A nanobody against an ArsR family transcriptional regulator

The starting design is a 119-residue nanobody that sits across a helix and the neighboring strands of its target, an ArsR family transcriptional regulator from the Terrabacteria group. Every structure and binding outcome here comes from computation, and none has been measured.

Target sequence: MHKDEAARGFAILANPNRVKICKMLYNKGDLSYDELHAIFEDEKALKDDLRTLIEGGFVVVIDKYSLRKGYVDSLMNFIKTPCGCTK

Starting nanobody: QVKLEESGGGLVQAGRSLRLSCAASEHLSSRLQVGWFRQAPGKERESVAVIFRLFGETSYADSVKGRFTISRDNAKKTLYLQMNSLKPEDTAVYYCAALTYTDDVTPSWGQGTQVTVSS

Residues are numbered sequentially along each chain, without an antibody numbering scheme. The nanobody's CDR1 lies against the target helix carrying R51, I54 and E55. CDR2 wraps the end of that helix and reaches target R8, I12 and R68, while CDR3 extends toward target K47 and Y65. Framework residues F37, R45 and W109 gather around target I62.

Substitutions are always in the binder. Each mutant is compared with its parent, the best design up to that point.

Q33N shortens a CDR1 glutamine that rests on target I54 and hydrogen bonds to the backbone of V61. This mutant is predicted to come out far behind the parent. The model cannot place it on the target with confidence. Asparagine keeps the amide but is one carbon shorter, so it may fail to reach the strand.

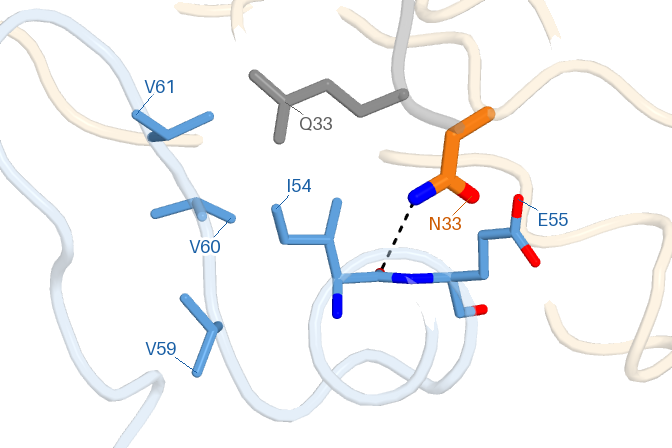
Q33N beside target I54 and V61, with the old side chain in gray, the new one in orange and target residues in blue. Only one of the repeated predictions is pictured each time, with dashes for its possible hydrogen bonds; some don't hold up in repeat predictions, and the text doesn't count them.

L32V/Q33E changes the same glutamine along with its neighbor, a leucine lying against target R51 and E55. Predicted affinity falls steeply, and again no reliable pose emerges. Glutamate has glutamine's length but cannot donate a hydrogen bond to a backbone carbonyl, which could matter here. The smaller valine may share the blame.

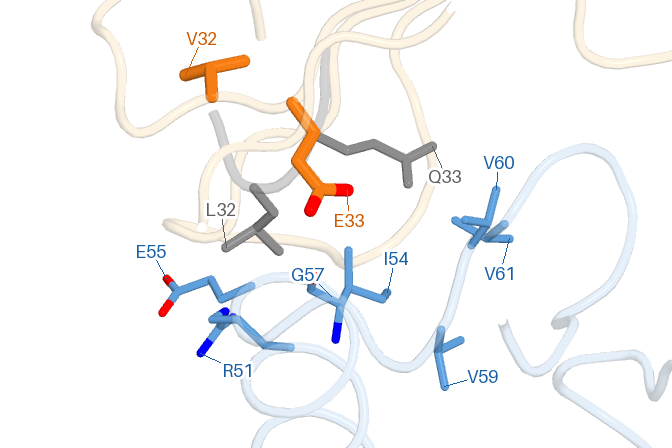
L32V/Q33E with target R51, I54, E55 and V61.

F55W/E57S alters two CDR2 residues: F55 touches target R8 and I12, and E57 forms a salt bridge with R68 and contacts Y71. The result is probably a better binder, and it becomes the parent. W55 keeps the same two partners, while S57 makes no lasting contact. The larger ring may cover I12 and the arginine more fully, though this pair alone cannot tell us which substitution helps.

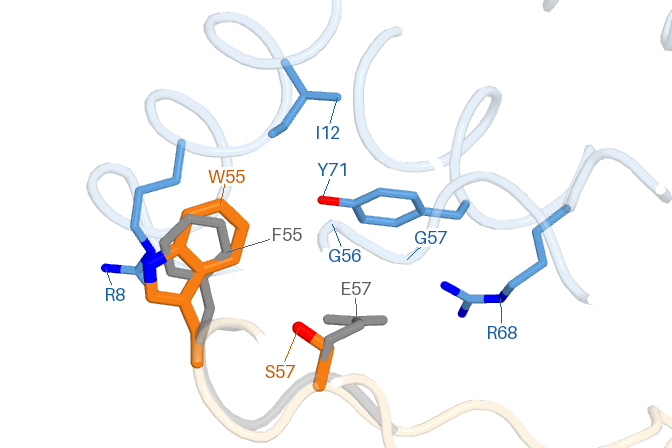
F55W/E57S near target R8, I12, R68 and Y71.

L54G/T58V removes a leucine side chain that rests on target E55 and G56, at a position whose backbone hydrogen bonds to that of E55. It also replaces a threonine that only grazes R68. Modelled affinity goes down sharply. G54 hardly meets E55, binder R53 stops packing there too, and V58 remains peripheral. Binder L32 and F52 pick up target I54, but glycine plausibly leaves the loop too loose, with the valine's share unknown.

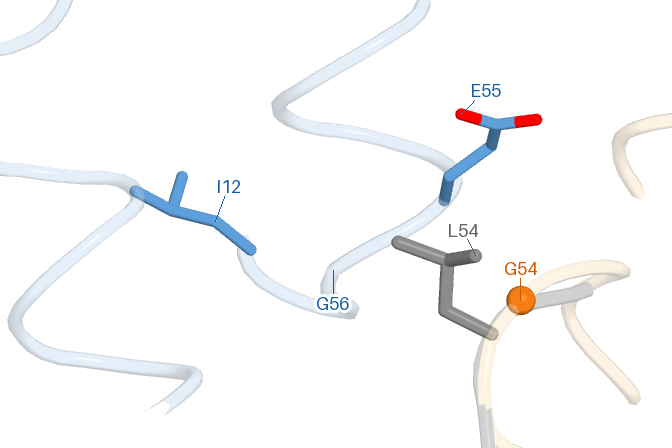
L54G, with target I12, E55 and G56.

L54R puts a positive charge on that same leucine's site next to target E55 and G56. If tested, it should come out behind the parent. Arginine keeps the backbone hydrogen bond and adds a salt bridge to E55, but loses G56. An exposed ion pair may be a poor trade for leucine's fit over the end of the helix.

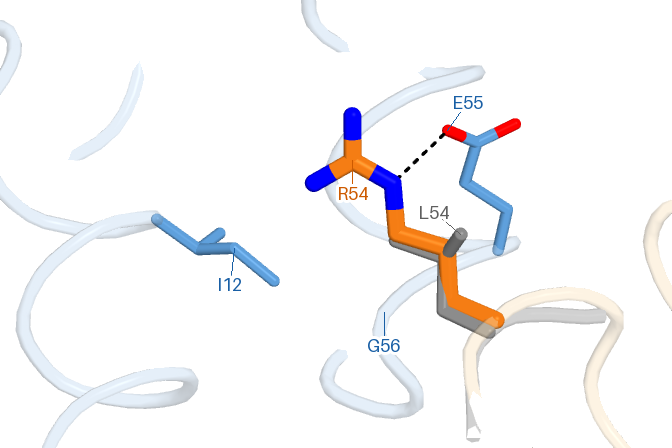
L54R beside target E55 and G56.

W55F/Y101S restores phenylalanine against target R8 and I12 and shrinks a CDR3 tyrosine that leans on R51. Computed affinity decreases relative to the parent. F55 still reaches both partners, whereas S101 has no consistent contact. Both substitutions remove surface that could be buried, so either might be responsible.

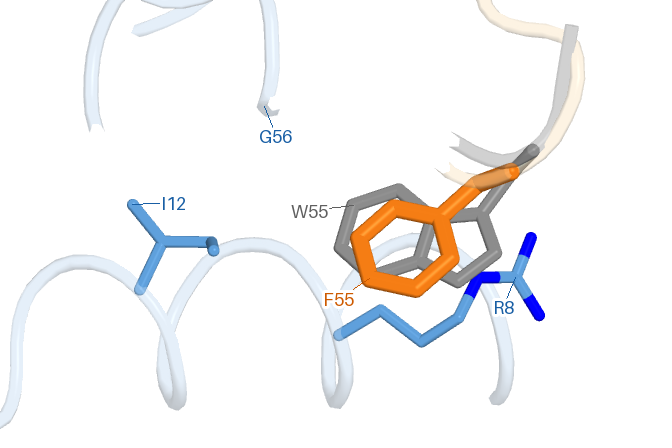
W55F from the double mutant, with target R8 and I12.

W55F by itself tests the tryptophan's contact with target R8 and I12 while leaving Y101 in place. This is probably a worse binder. The phenyl ring now lies against target D4, E5 and R8, away from I12, and binder F37 loses a contact with V60. Because S57 is still present, the comparison suggests that tryptophan contributed to the earlier gain.

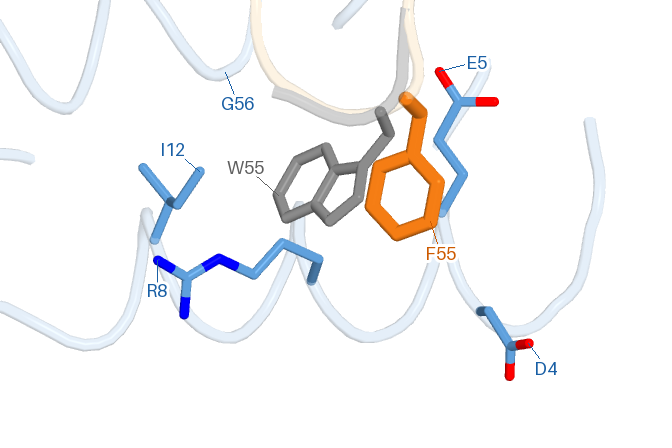
W55F alone, with target D4, E5, R8 and I12.

W55F/P107F pairs that substitution with a change to the CDR3 proline resting on target V61. Predicted affinity drops a long way. F55 again shifts toward D4 and E5, while F107 touches both V61 and I62. The loss is larger than with W55F alone, suggesting that a bulky ring, or the loss of proline's rigidity, does harm despite the added contact.

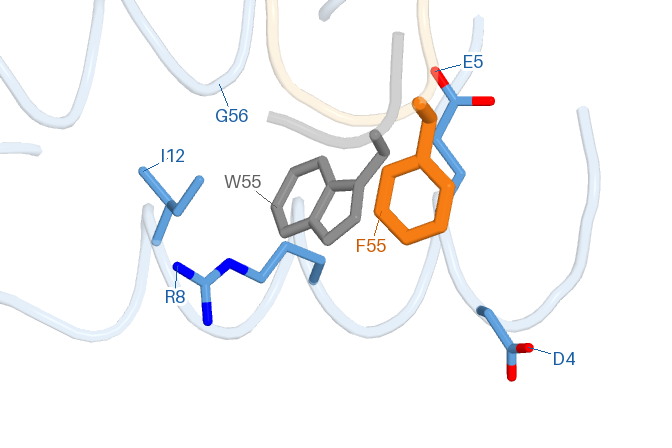
W55F from the mutant containing P107F, near target D4, E5, R8 and I12.

W55H offers target R8 and I12 a smaller, more polar ring in place of tryptophan. It is expected to finish behind the parent. Histidine hydrogen bonds to R8 and lies against it, but no longer touches I12. Taken with phenylalanine, this points to a preference for a broad ring that covers both residues well.

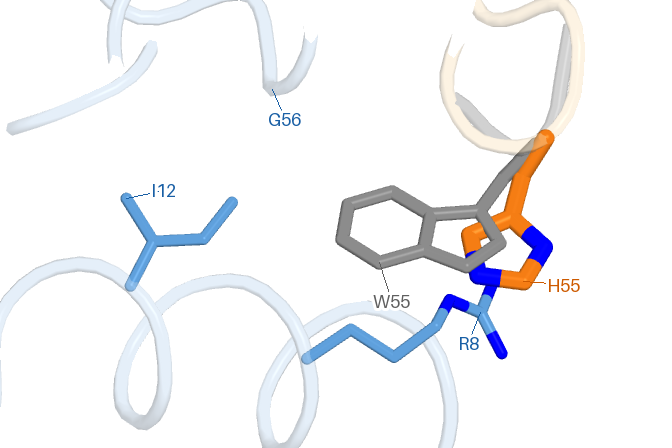
W55H next to target R8 and I12.

R53Y/Y101T replaces the arginine that lies along target E55 and forms a salt bridge with it, plus the tyrosine on R51. Affinity is predicted to decrease greatly. Y53 only brushes E55, and T101 only brushes R51. Losing the charge pair is a likely cost, although the two substitutions cannot be separated.

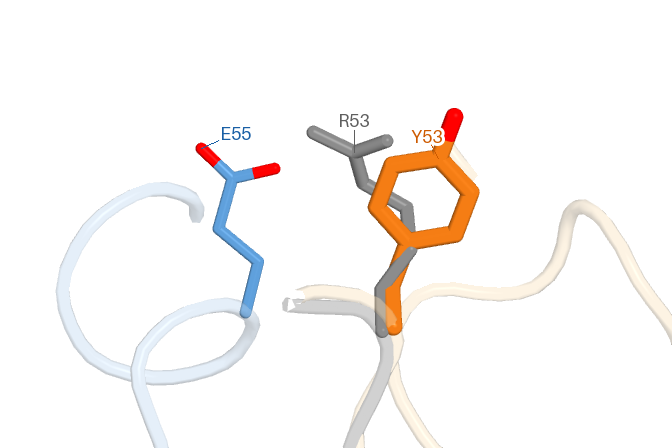
R53Y beside target E55.

P107D puts an acid where proline sits on target V61. The prediction is a weaker binder. Aspartate leaves V61 and scarcely reaches I62, and binder F37 loses V60. A carboxylate is probably ill suited to this nonpolar patch, and it also gives up proline's restraint on the backbone.

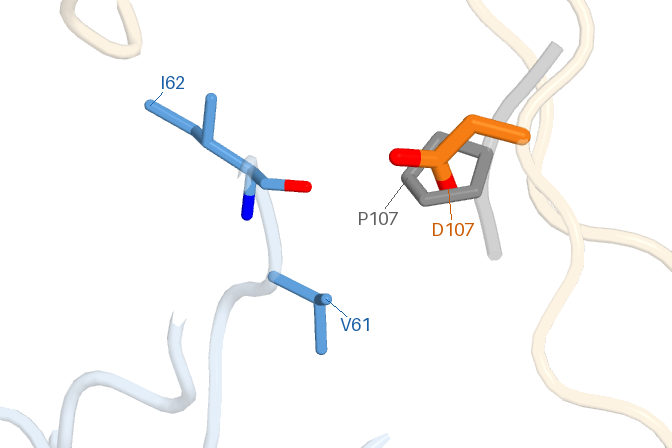
P107D with target V61 and I62.

F52L trims a CDR2 ring that contacts target G57, V60 and R68. Under this substitution, computed affinity plunges. No dependable pose is found, so the new contacts are unknown. A flat ring can lie close over a glycine and alongside an arginine, which branched leucine may be unable to do.

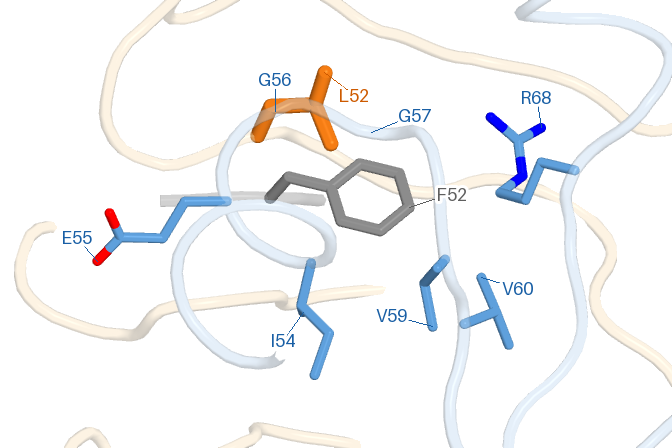
F52L among target G57, V60 and R68.

L99F enlarges a CDR3 leucine that touches target I54. This mutant should come out ahead of the parent in predicted binding, and it is carried forward. F99 spans I54 and V61, while binder L32 gains I54 and Y101 gains K47 and L50. The ring seems to fill the space between helix and strand and help its neighbors settle.

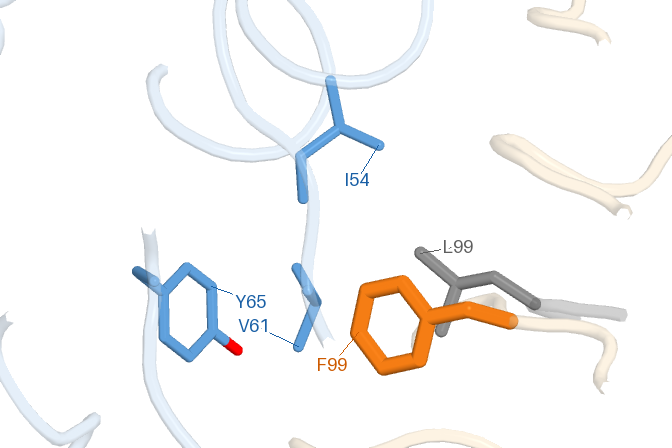
L99F with target I54, V61 and Y65.

Y101L replaces a tyrosine that now contacts target K47, L50, R51, I54 and Y65, with a hydrogen bond to Y65. Modelled affinity increases, making this the new parent. Leucine keeps K47, L50 and R51 and forms a backbone hydrogen bond with R51. Nearby, binder F99 reaches Y65, T102 hydrogen bonds to K47 through its backbone, and P107 gains I62. Leucine may let the loop seat more closely while retaining the nonpolar reach that serine and threonine lacked.

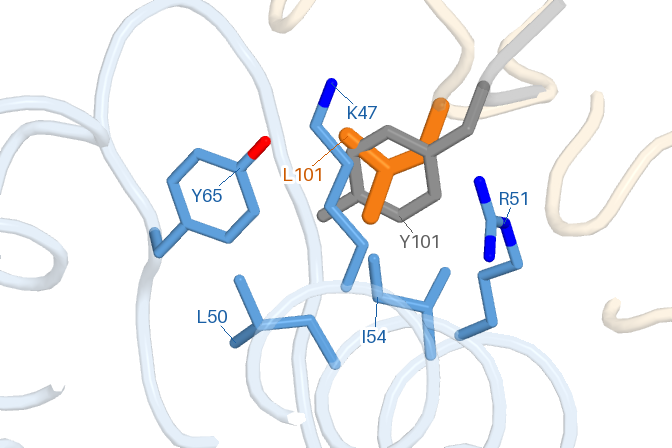
Y101L against target K47, L50, R51, I54 and Y65.

F52M/F99L exchanges two rings, one on target G57, V60 and R68 and the other on I54, V61 and Y65. This is probably a much worse binder, and the model finds no convincing placement for it. That echoes F52L and fits a need for a ring at 52, though the change at 99 may add to the loss.

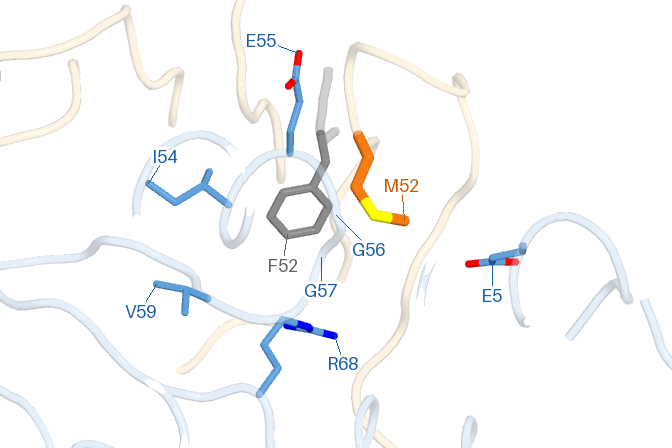
F52M near target G57 and R68.

L54M/F99H changes the leucine on target E55 and G56 and the phenylalanine on I54, V61 and Y65. Predicted affinity goes down heavily. Methionine keeps leucine's contacts and adds I12, which binder W55 loses. Histidine retains I54 and V61 but not Y65, and binder L101 lets go of K47. Methionine may be crowding the tryptophan, or histidine may be too polar for its site; neither is tested alone.

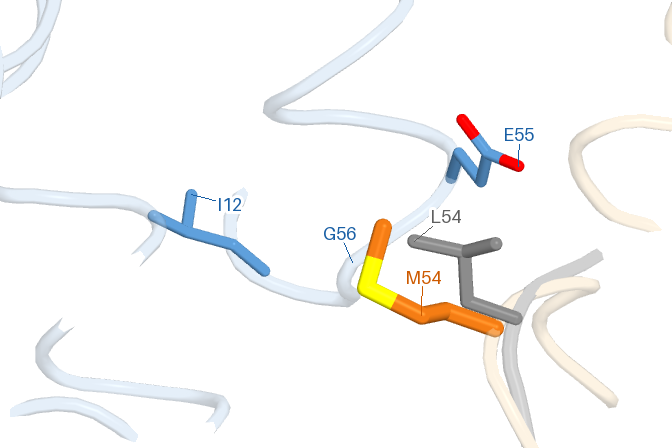
L54M with target I12, E55 and G56.

F99L alone returns leucine to the site bounded by target I54, V61 and Y65. It is expected to trail the parent. Leucine holds I54 and V61 but misses Y65, while binder L101 loses K47 and P107 loses I62. The phenyl ring thus appears to support packing along CDR3, with either tyrosine or leucine at 101.

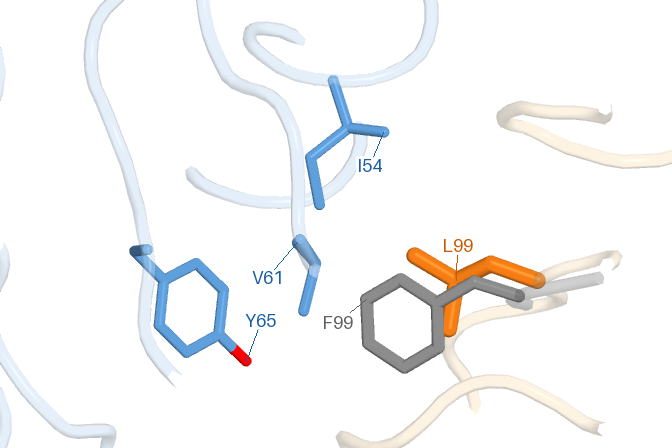
F99L beside target I54, V61 and Y65.

F99I/L101I puts isoleucine at that site and in place of the leucine on target K47, L50 and R51. Computed affinity decreases markedly. I99 misses Y65, and I101 keeps only the backbone hydrogen bond to R51. Binder T102 also loses its bond to K47. Branching close to the backbone may spoil the loop's fit, though the cost cannot be assigned to one position.

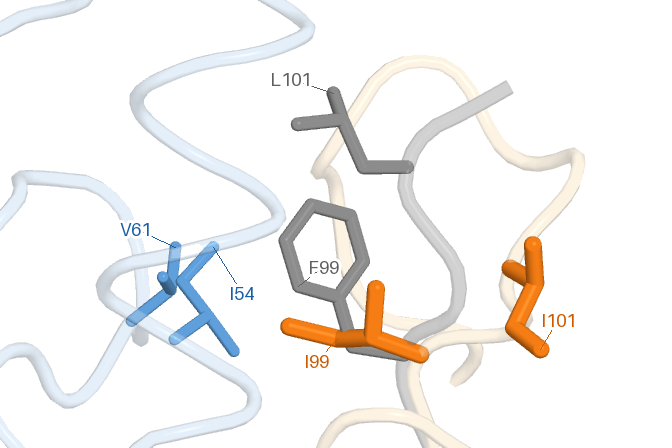
F99I/L101I with target I54 and V61, the old binder superimposed on the new pose.

L54E brings a negative charge to the leucine's site on target E55 and G56. The mutant is probably a weaker binder. Glutamate preserves those contacts and the backbone hydrogen bond, and gains a salt bridge with R8, but it sits near the like charge of E55. Binder W55 also loses I12, Q33 loses I54 and S59 stops packing on R68. Repulsion and disturbed neighbors likely outweigh the new ion pair.

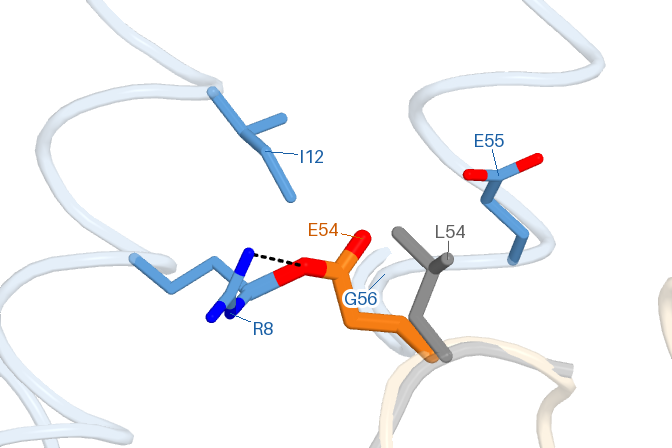
L54E among target R8, I12, E55 and G56.

The best design overall is F55W/E57S/L99F/Y101L. It is predicted to bind far better than the starting nanobody, and its interface is modelled with confidence.

Final nanobody: QVKLEESGGGLVQAGRSLRLSCAASEHLSSRLQVGWFRQAPGKERESVAVIFRLWGSTSYADSVKGRFTISRDNAKKTLYLQMNSLKPEDTAVYYCAAFTLTDDVTPSWGQGTQVTVSS

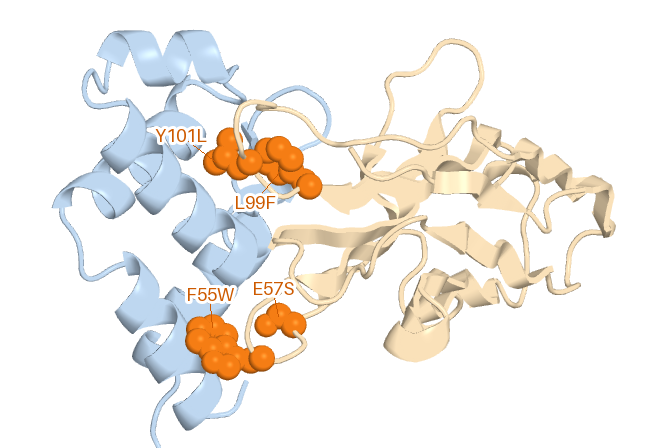
The final complex, with the target in pale blue, the binder in pale orange and the side chains that differ from the start as orange spheres.

The predictions favor a binder that covers the target's nonpolar surface with closely matched shapes. In CDR3, that means phenylalanine at 99 across target I54, V61 and Y65, leucine at 101 along K47, L50 and R51, and proline at 107 on V61 and I62. In CDR2, they favor phenylalanine at 52 over target G57, V60 and R68, leucine at 54 on E55 and G56, and tryptophan at 55 across R8 and I12. The polar contacts to keep are binder Q33 to the backbone of target V61 and, on less direct evidence, binder R53 to target E55. The salt bridge from position 57 appears dispensable, at least alongside W55.

The same predictions argue against shortening Q33, shrinking the rings at 52, 55 or 99, placing either charge at 54, or putting an acid or a bulky ring at 107. On this target, a new salt bridge or hydrogen bond is not expected to pay off when it costs good nonpolar packing.